A protein surface that mixes oily, polar and charged groups poses an awkward chemical problem. A binder has to cover the nonpolar side chains without stranding the polar ones, which give up contact with water when they are buried. Here that surface belongs to a bacterial UBC core domain-containing protein, and the binder is a helical miniprotein of 69 residues.

Target sequence: MANPEQIRNLRLQNAYKEMVNLQAQGNIISWRILQGRVPLVEVYELTVRVRSIISTAPRYRDQHVIKITMPGDYPTSPPIVQMISSPQPFHPNWYENGTWCFGRWDMAESLGSYVCRMIQTLQFDEDITNADDPANREAGAWYKRYENSGLFPCDHQTLPDPTKEKKKKFDIRR

Starting binder sequence: MTEKDFEKLAKYLRKEAKTKKEKKTVEFLVDAYYEAKEEGYEKVIVSLMFQLVDALEDGDFELYFGFLQ

Predicted structure:
């Protein structure tokens, strides 16, 4: 009964709803479709407008272009994040080749949630930045050296909520 | 998710689904939940069921669920 392709398509449709919600809530996130048809988008190109650190001085970058690819076995495999703008973040959780160290993948995690925690990472949000097992060892060492300096987070913008368009009527816990 | 919690969610969806297509989608997801539970993927289906709650409440079911089936 459970057809993986049907489940994937439902997840893609609901991911698209969340991406629309994120773009509608100010200027932090905008995107265009690189591949697929609404509402079954396979590849997004995101423009993300948060300050991040690109070198030790520190030097900053305020706009990032990121490709997100929905894999063929989504949601078994996570969306693939590749920053295509340059220079890359100088960040404990960002590989030098432009990929994001997303930590653990939960197949139930929505695309909107995944995108928001990726952007929290870019902001050097102290709740999510992890220098203990860094994707970039030099950046990890630098972060640890300066973690009490007041440099972090390097951006204080509040991120949009992928589910916020309206108040939910149903709450299983009530 | 407990079986009691699942039954509350399914009951709410059955109540809120109005068109034949909406009702069919609810029952498709309920059936998919039990199949996924045997294979360990039920939380993917639960996530979709909560997204269906949103679509029914927002009035945009056709945009987000109508393409499938």
């Amino acid at each position: 009964m459970a057809n993986p392709e049907q489940i994937r398509n439902l997840r893609l449709q609901n991911a698209y709803k969340e991406m629309v919600n994120l773009q509608a809530q100010g200027n932090i996130i905008s995107w265009r479709i690189l591949q697929g048809r609404v509402p079954l988008v396979e590849v997004y190109e995101l423009t993300v407008r948060v300050r991040s650190i690109i070198s030790t001085a520190p030097r900053y970058r305020d706009q990032h272009v990121i490709k997100i690819t929905m894999p063929g076995d989504y949601p078994t495999s996570p969306p693939i994040v590749q920053m295509i703008s340059s220079p890359q973040p100088f960040h404990p959780n960002w590989y030098e080749n432009g990929t994001w160290c997303f930590g653990r993948w939960d197949m139930a995690e929505s695309l909107g949630s995944y995108v928001c925690r990726m952007i929290q990472t870019l902001q050097f949000d102290e709740d999510i930045t992890n220098a203990d097992d860094p994707a970039n060892r030099e950046a990890g060492a630098w972060y640890k050296r300066y973690e009490n300096s007041g440099l972090f987070p390097c951006d204080h913008q509040t991120l949009p909520d992928p589910t916020k368009e309206k108040k939910k009527k149903f709450d299983i816990r009530r | 998710m407990t079986e009691k919690d699942f039954e509350k969610l399914a009951k709410y969806l059955r109540k809120e689904a109005k068109t034949k297509k909406e009702k069919k989608t609810v029952e498709f997801l309920v059936d998919a939940y039990y199949e996924a539970k045997e294979e360990g993927y039920e939380k993917v289906i639960v996530s979709l069921m909560f997204q269906l709650v949103d679509a029914l409440e927002d009035g945009d079911f056709e945009l987000y669920f109508g393409f499938l089936q």

All the structures and binding effects described here come from computation, and none has been measured. Each candidate is made from the working design, the best sequence up to that point, and is compared with it. The starting sequence is the first working design. It has no reliable pose on the target, so its residues cannot be assigned contacts.

The first candidate combines Y12->M in the binder's helix 1 with D60->Y in helix 4, exchanging an aromatic ring for a flexible chain and an acid for a ring. Predicted affinity falls. The binder still has no well-defined placement, so there are no contacts to explain the drop.

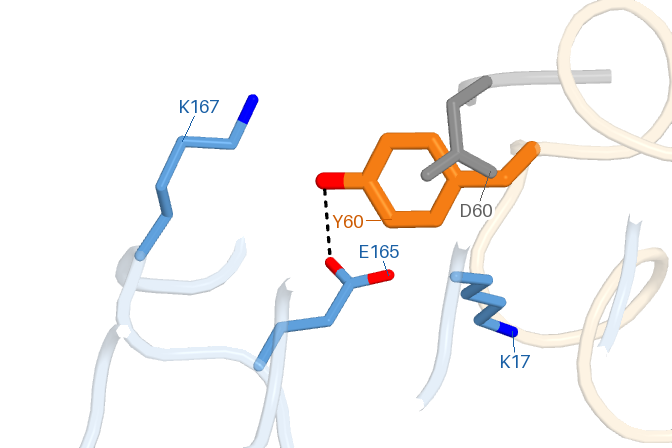
D60->Y with target residues K17, E165 and K167; in the close-ups, the old side chain is gray, the new one orange and the target's residues blue. Each close-up shows one of several predicted models, with close polar atoms joined by dashes; the discussion ignores those that don't recur across predictions.

Q51->I in helix 3 and F65->I in helix 4 put a branched, nonpolar side chain in place of an amide and a ring. The calculation disfavors the pair. The pose remains uncertain, and neither mutation can be singled out as the cause.

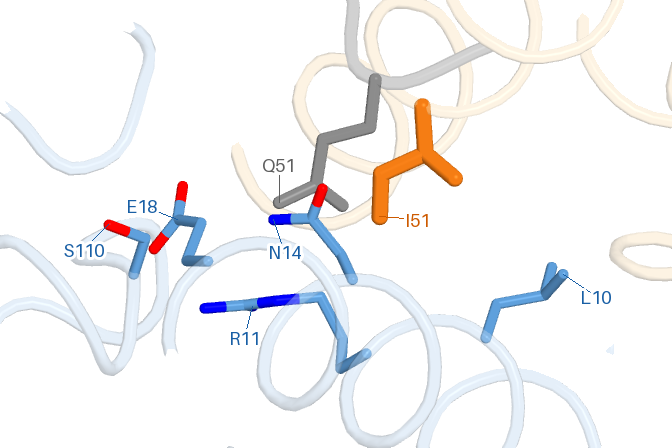
Q51->I with target residues L10, R11, N14, E18 and S110.

The next candidate removes charges of opposite sign from helix 3, through K43->L and D54->S. Its predicted affinity is lower, and again no dependable interface emerges.

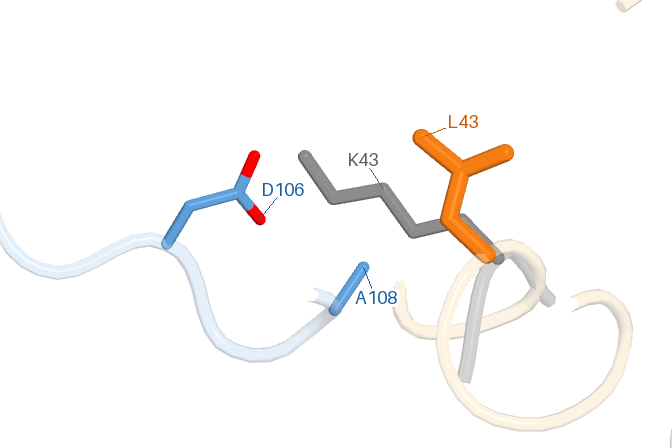
K43->L with target residues D106 and A108.

L48->K brings a positive charge to a nonpolar position in helix 3, while F67->L shrinks a side chain in helix 4. Together they are predicted to be harmful. With the binder's placement unresolved, the reason is unknown.

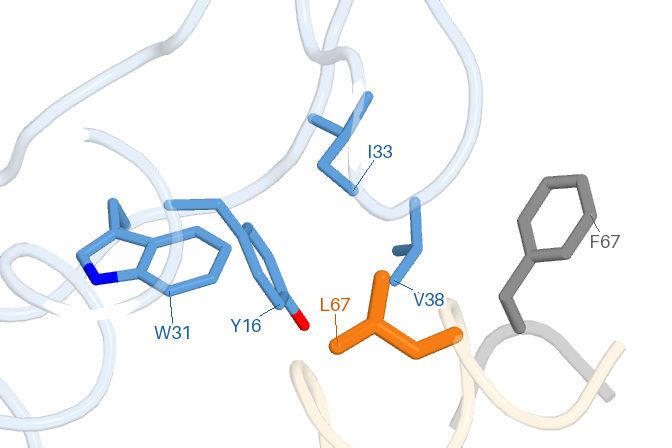
F67->L with target residues Y16, W31, I33 and V38, the old binder laid onto the new pose.

D5->L makes helix 1 more hydrophobic, and the accompanying F28->Y adds a hydroxyl to a ring in helix 2. Predicted affinity falls, and this candidate also fails to settle on the target.

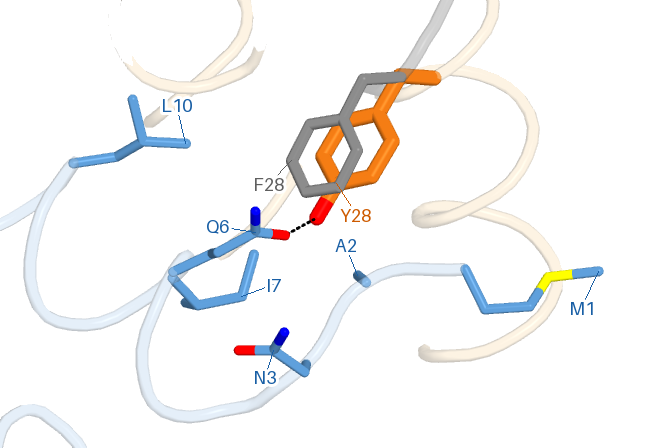
F28->Y with target residues M1, A2, N3, Q6, I7 and L10.

Another candidate lengthens the same helix 1 acid with D5->E and introduces E57->P in helix 3. It is disfavored by the calculation and has no trustworthy pose. Proline lacks the backbone NH that a helix normally uses, which may matter, but its effect is not isolated. The starting sequence remains the working design.

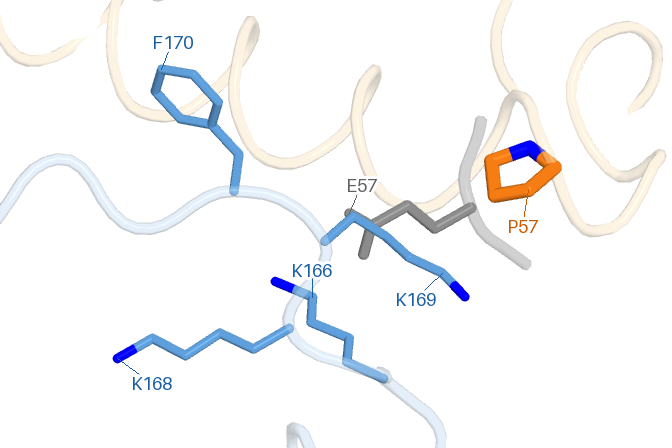
E57->P with target residues K166, K168, K169 and F170.

Y64->R and F67->V replace aromatic residues in helix 4, neither with known contacts, by a long cation and a small branched group. Predicted affinity rises sharply, and a defined pose appears. The binder's V67 nestles among the target's N9, L10, Q13, P39 and L40, and its backbone hydrogen-bonds to Q13. The binder's R64 lies against the target's K17 despite their shared positive charge. Removing bulky rings may let this part of the binder approach the target helix, though the credit cannot be divided between the mutations. Both are carried forward in the new working design.

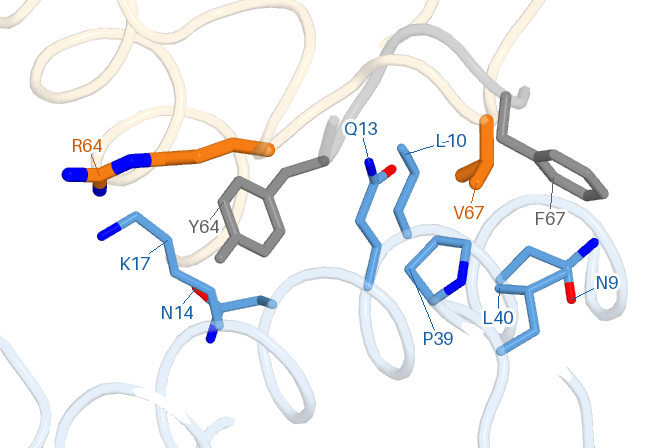
F67->V and Y64->R with target residues N9, L10, Q13, N14, K17, P39 and L40.

R64->I, made alone, removes the arginine that rests on the target's K17 and with it the pairing of like charges. Predicted affinity is much lower, and the pose is no longer reliable. Whatever the repulsion costs, arginine apparently offers more in return, perhaps because it can lie along a lysine while keeping a polar tip in water. Valine at binder position 67 does not hold the pose in this variant.

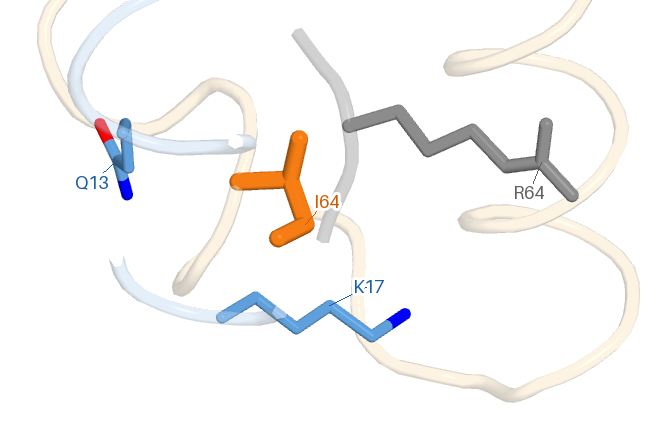
R64->I with target residues Q13 and K17.

R64->L puts a different hydrocarbon at the position beside the target's K17. It comes with E39->D in helix 2, which shortens an acid that hydrogen-bonds to the backbone of the target's M1. The calculation strongly disfavors this candidate, and the defined placement is lost. The result agrees with the isoleucine variant in suggesting that position 64 needs a long, polar side chain, although the shorter acid could also contribute.

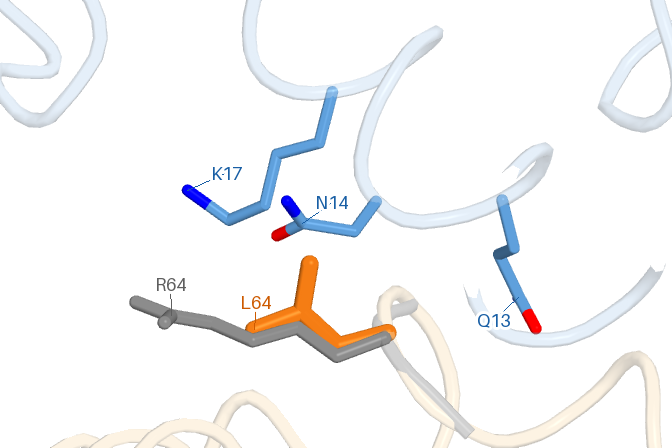
R64->L with target residues Q13, N14 and K17, the variant laid onto the earlier design's pose.

The binder's F65 sits in helix 4 against the target's L10, and F65->L keeps it nonpolar while removing the ring. This is predicted to be harmful. Leucine still reaches L10, but elsewhere the binder's F28 leaves the target's I7, its E35 loses a hydrogen bond to N3, and its D60 loses a salt bridge to K17. Such scattered losses suggest that the ring helps set how the whole binder sits.

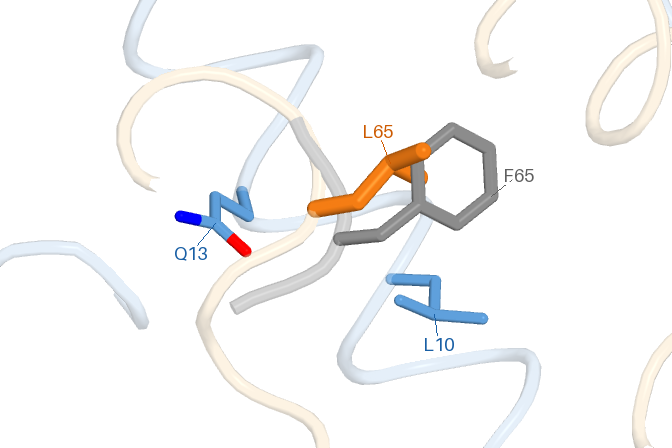
F65->L with target residues L10 and Q13.

Y41->F removes the hydroxyl from a helix 3 residue that contacts the target's M1 and M107. In the same candidate, D60->Q neutralizes an acid that forms a salt bridge with the target's K17 but also lies near its negatively charged E165. Predicted affinity falls steeply, and no convincing pose survives. Losing the salt bridge is a plausible cause, since it would leave the binder's R64 beside K17 with less compensating charge, but the missing hydroxyl cannot be ruled out.

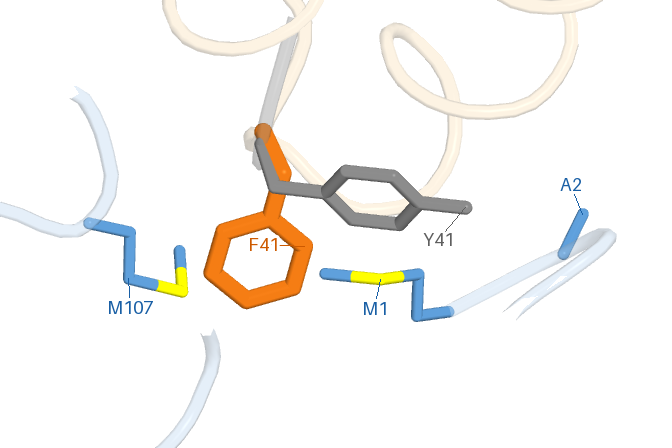
Y41->F with target residues M1, A2 and M107, the variant laid onto the earlier design's pose.

F65->Y retains the ring that touches the target's L10 and adds a hydroxyl. Predicted affinity is far lower. The L10 contact persists, and the backbone of the binder's R64 gains a hydrogen bond to the target's Q13. However, the binder's G66 loses its backbone bond to Q13, and both F28 and L48 come away from the target's I7. Taken with the leucine variant, this suggests that position 65 depends on the particular shape and nonpolar character of phenylalanine. Merely touching L10 is not enough.

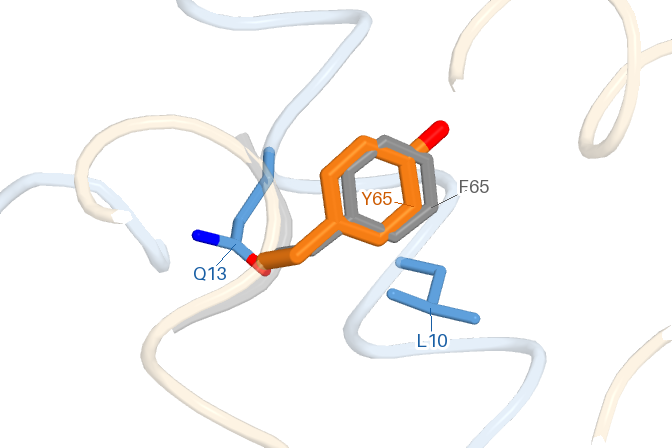
F65->Y with target residues L10 and Q13, the old binder laid onto the new pose.

In helix 2, E35->S shortens a residue that leans on the target's A2 and hydrogen-bonds to N3. The mutation is predicted to be harmless, with essentially no change in either direction. Serine only grazes A2 and lacks the bond to N3, so those contacts seem to contribute little, as is common where water competes for polar groups. The working design keeps E35.

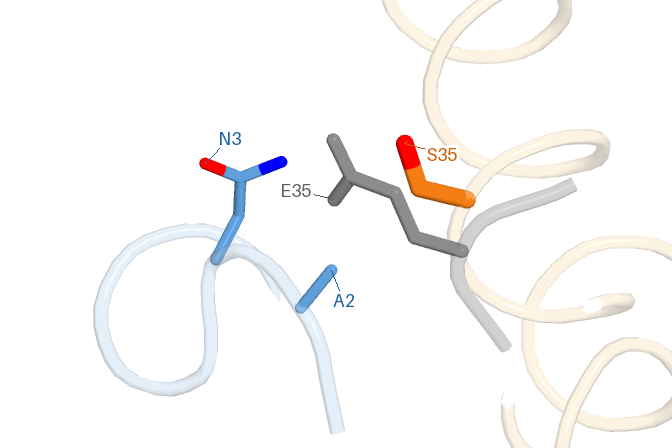
E35->S with target residues A2 and N3.

D31->E lengthens a helix 2 acid that has no consistent contact with the target, and Q51->N shortens a helix 3 amide that rests on the target's N14. The pair is strongly favored by the calculation. The binder's E31 still has no lasting partner, and N51 stays against N14. The binder's R64 now hydrogen-bonds to N14 through both backbone and side chain, and its charge is no longer close to the target's K17. The binder's K43 also reaches the target's A108, while the bond from E35 to N3 disappears. A shorter amide may leave room for the arginine, although glutamate's greater helix propensity could help too, and neither mutation is tested alone. Both enter the working design.

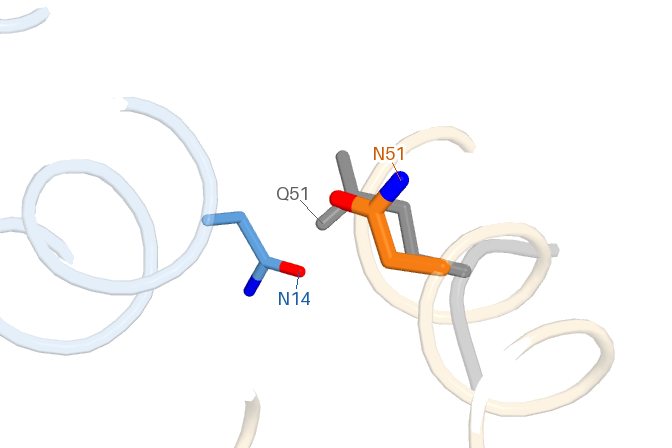
Q51->N with target residue N14.

The binder's Y41 now contacts the target's M1 and M107 and hydrogen-bonds to the backbone of A2. Y41->V replaces it with a small hydrocarbon, and predicted affinity falls. Valine still touches both methionines, and the binder's V44 gains a contact with M1, but the bond to A2 is gone. Tyrosine's reach and hydroxyl probably both have value here, a reading consistent with the earlier candidate containing Y41->F.

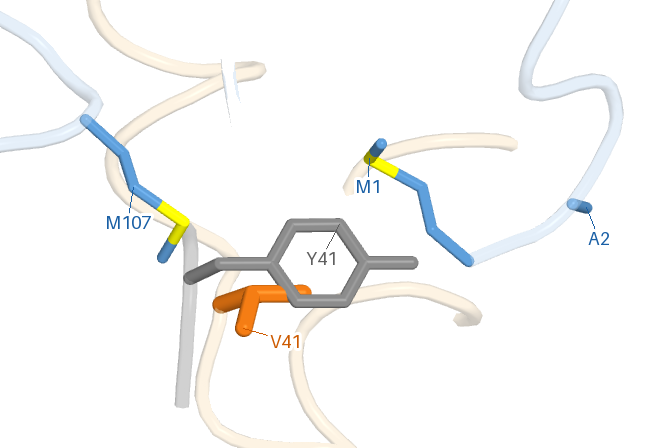
Y41->V with target residues M1, A2 and M107.

S47->Q enlarges a helix 3 residue that only brushes the target's A108. Its companion, E62->R, reverses the charge of a helix 4 residue whose backbone hydrogen-bonds to the target's Q13. The combination is predicted to be very harmful. Q47 makes fuller contact with A108, R62 keeps the backbone bond, and the binder's E35 gains contacts with the target's M1 and A2. Yet the binder's F28 loses the target's I7, and R64 gives up its side-chain bond to N14 and again brings its charge near K17. Added positive charge or added bulk may shift the pose, but the two cannot be separated.

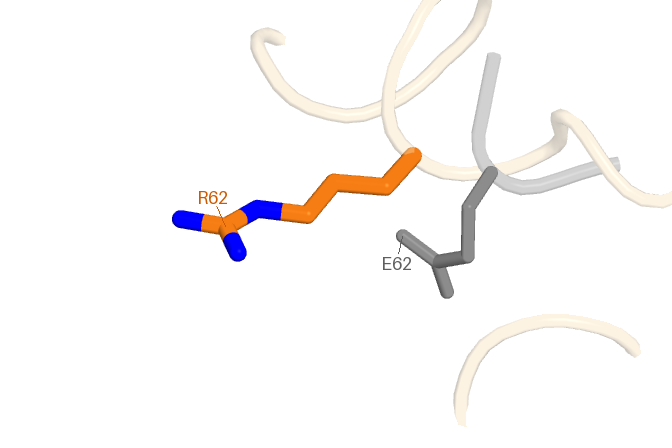
E62->R, with no target residue close enough to be drawn.

V67->A trims the helix 4 residue that touches the target's N9, Q13, P39 and L40 and bonds to Q13 through its backbone. Predicted affinity rises. Alanine keeps that bond and the contacts with Q13 and L40, while letting go of N9 and P39. The binder's E35 gains a contact with the target's M1 and a hydrogen bond to the backbone of A2. There are apparent costs: the binder's E62 and G66 lose backbone bonds to Q13, R64 loses its side-chain bond to N14, and D58 comes near the like-charged E165 of the target. These contacts do not explain the gain by themselves. Alanine may fit a tight space with less strain, and it also suits helices better than valine. The working design takes A67.

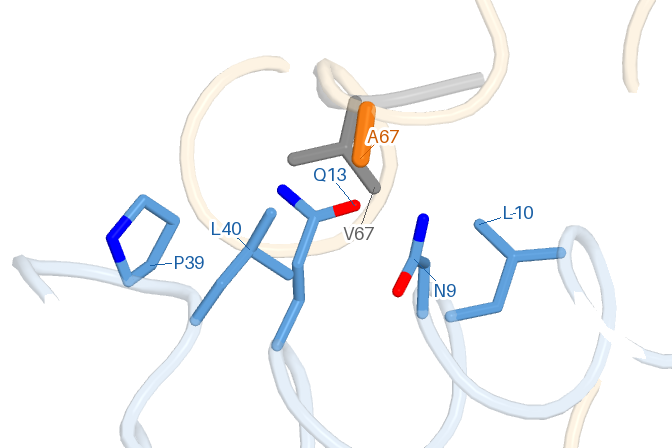
V67->A with target residues N9, L10, Q13, P39 and L40.

L63->N makes a polar residue of the helix 4 leucine that lies against the target's Y16, K17 and P39 and bonds through its backbone to Q13. The calculation disfavors it. The backbone bond survives, but the side-chain packing is lost, and contacts from the binder's F28, E35, E39 and Y41 rearrange around the target's M1 and A2. The aromatic ring, proline and lysine stem at this spot probably suit a hydrocarbon better than a short amide. L63 is kept.

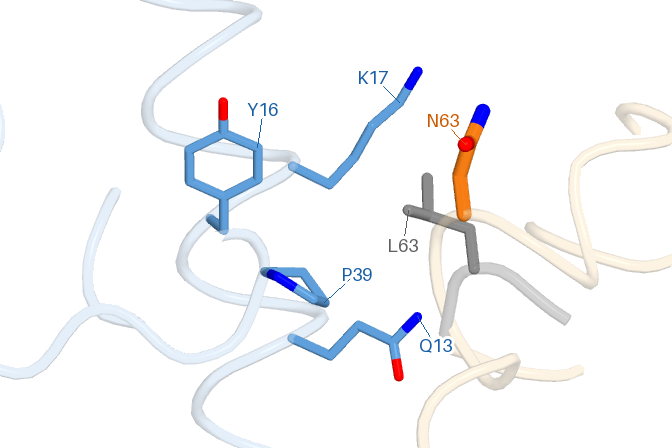
L63->N with target residues Q13, Y16, K17 and P39.

The best design overall is therefore the candidate that introduced A67. It differs from the start by D31->E, Q51->N, Y64->R and F67->A, has a confidently modelled interface, and has much higher predicted affinity.

Final binder sequence: MTEKDFEKLAKYLRKEAKTKKEKKTVEFLVEAYYEAKEEGYEKVIVSLMFNLVDALEDGDFELRFGALQ

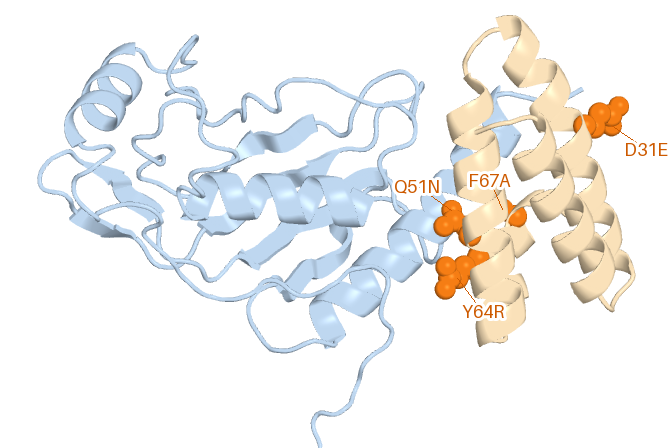
The final complex, with the target pale blue, the binder pale orange and the side chains that differ from the start as orange spheres.

For this target, the predictions favor nonpolar cover over I7 and L10, supplied by the binder's F28, I45, L48 and F65, with V44 extending it to the target's R11, P75 and M107. Phenylalanine is preferred at binder position 65 over both leucine and tyrosine, and the calculation disfavors every candidate noted above as losing the contact between the binder's F28 and the target's I7. Position 63 favors leucine against the target's Y16, K17 and P39. Position 67 favors a very small side chain, and the binder's backbone at 63 and 67 hydrogen-bonds to the target's Q13.

Around the target's N14 and K17, the predictions favor polar partners: arginine at binder position 64, a short amide at 51 and an acid at 60, though the evidence for the latter two comes from paired mutations. The binder's K43 forms a further salt bridge with the target's D106. Near the target's N-terminus, binder position 35 tolerates serine where tested, while tyrosine is preferred to valine at 41, even though Y41 is not among the final model's contacts. The changes to avoid, by these predictions, are an aliphatic side chain at 64, a short polar one at 63, added bulk at 67 and any reshaping of F65 that unsettles the packing on the target's I7.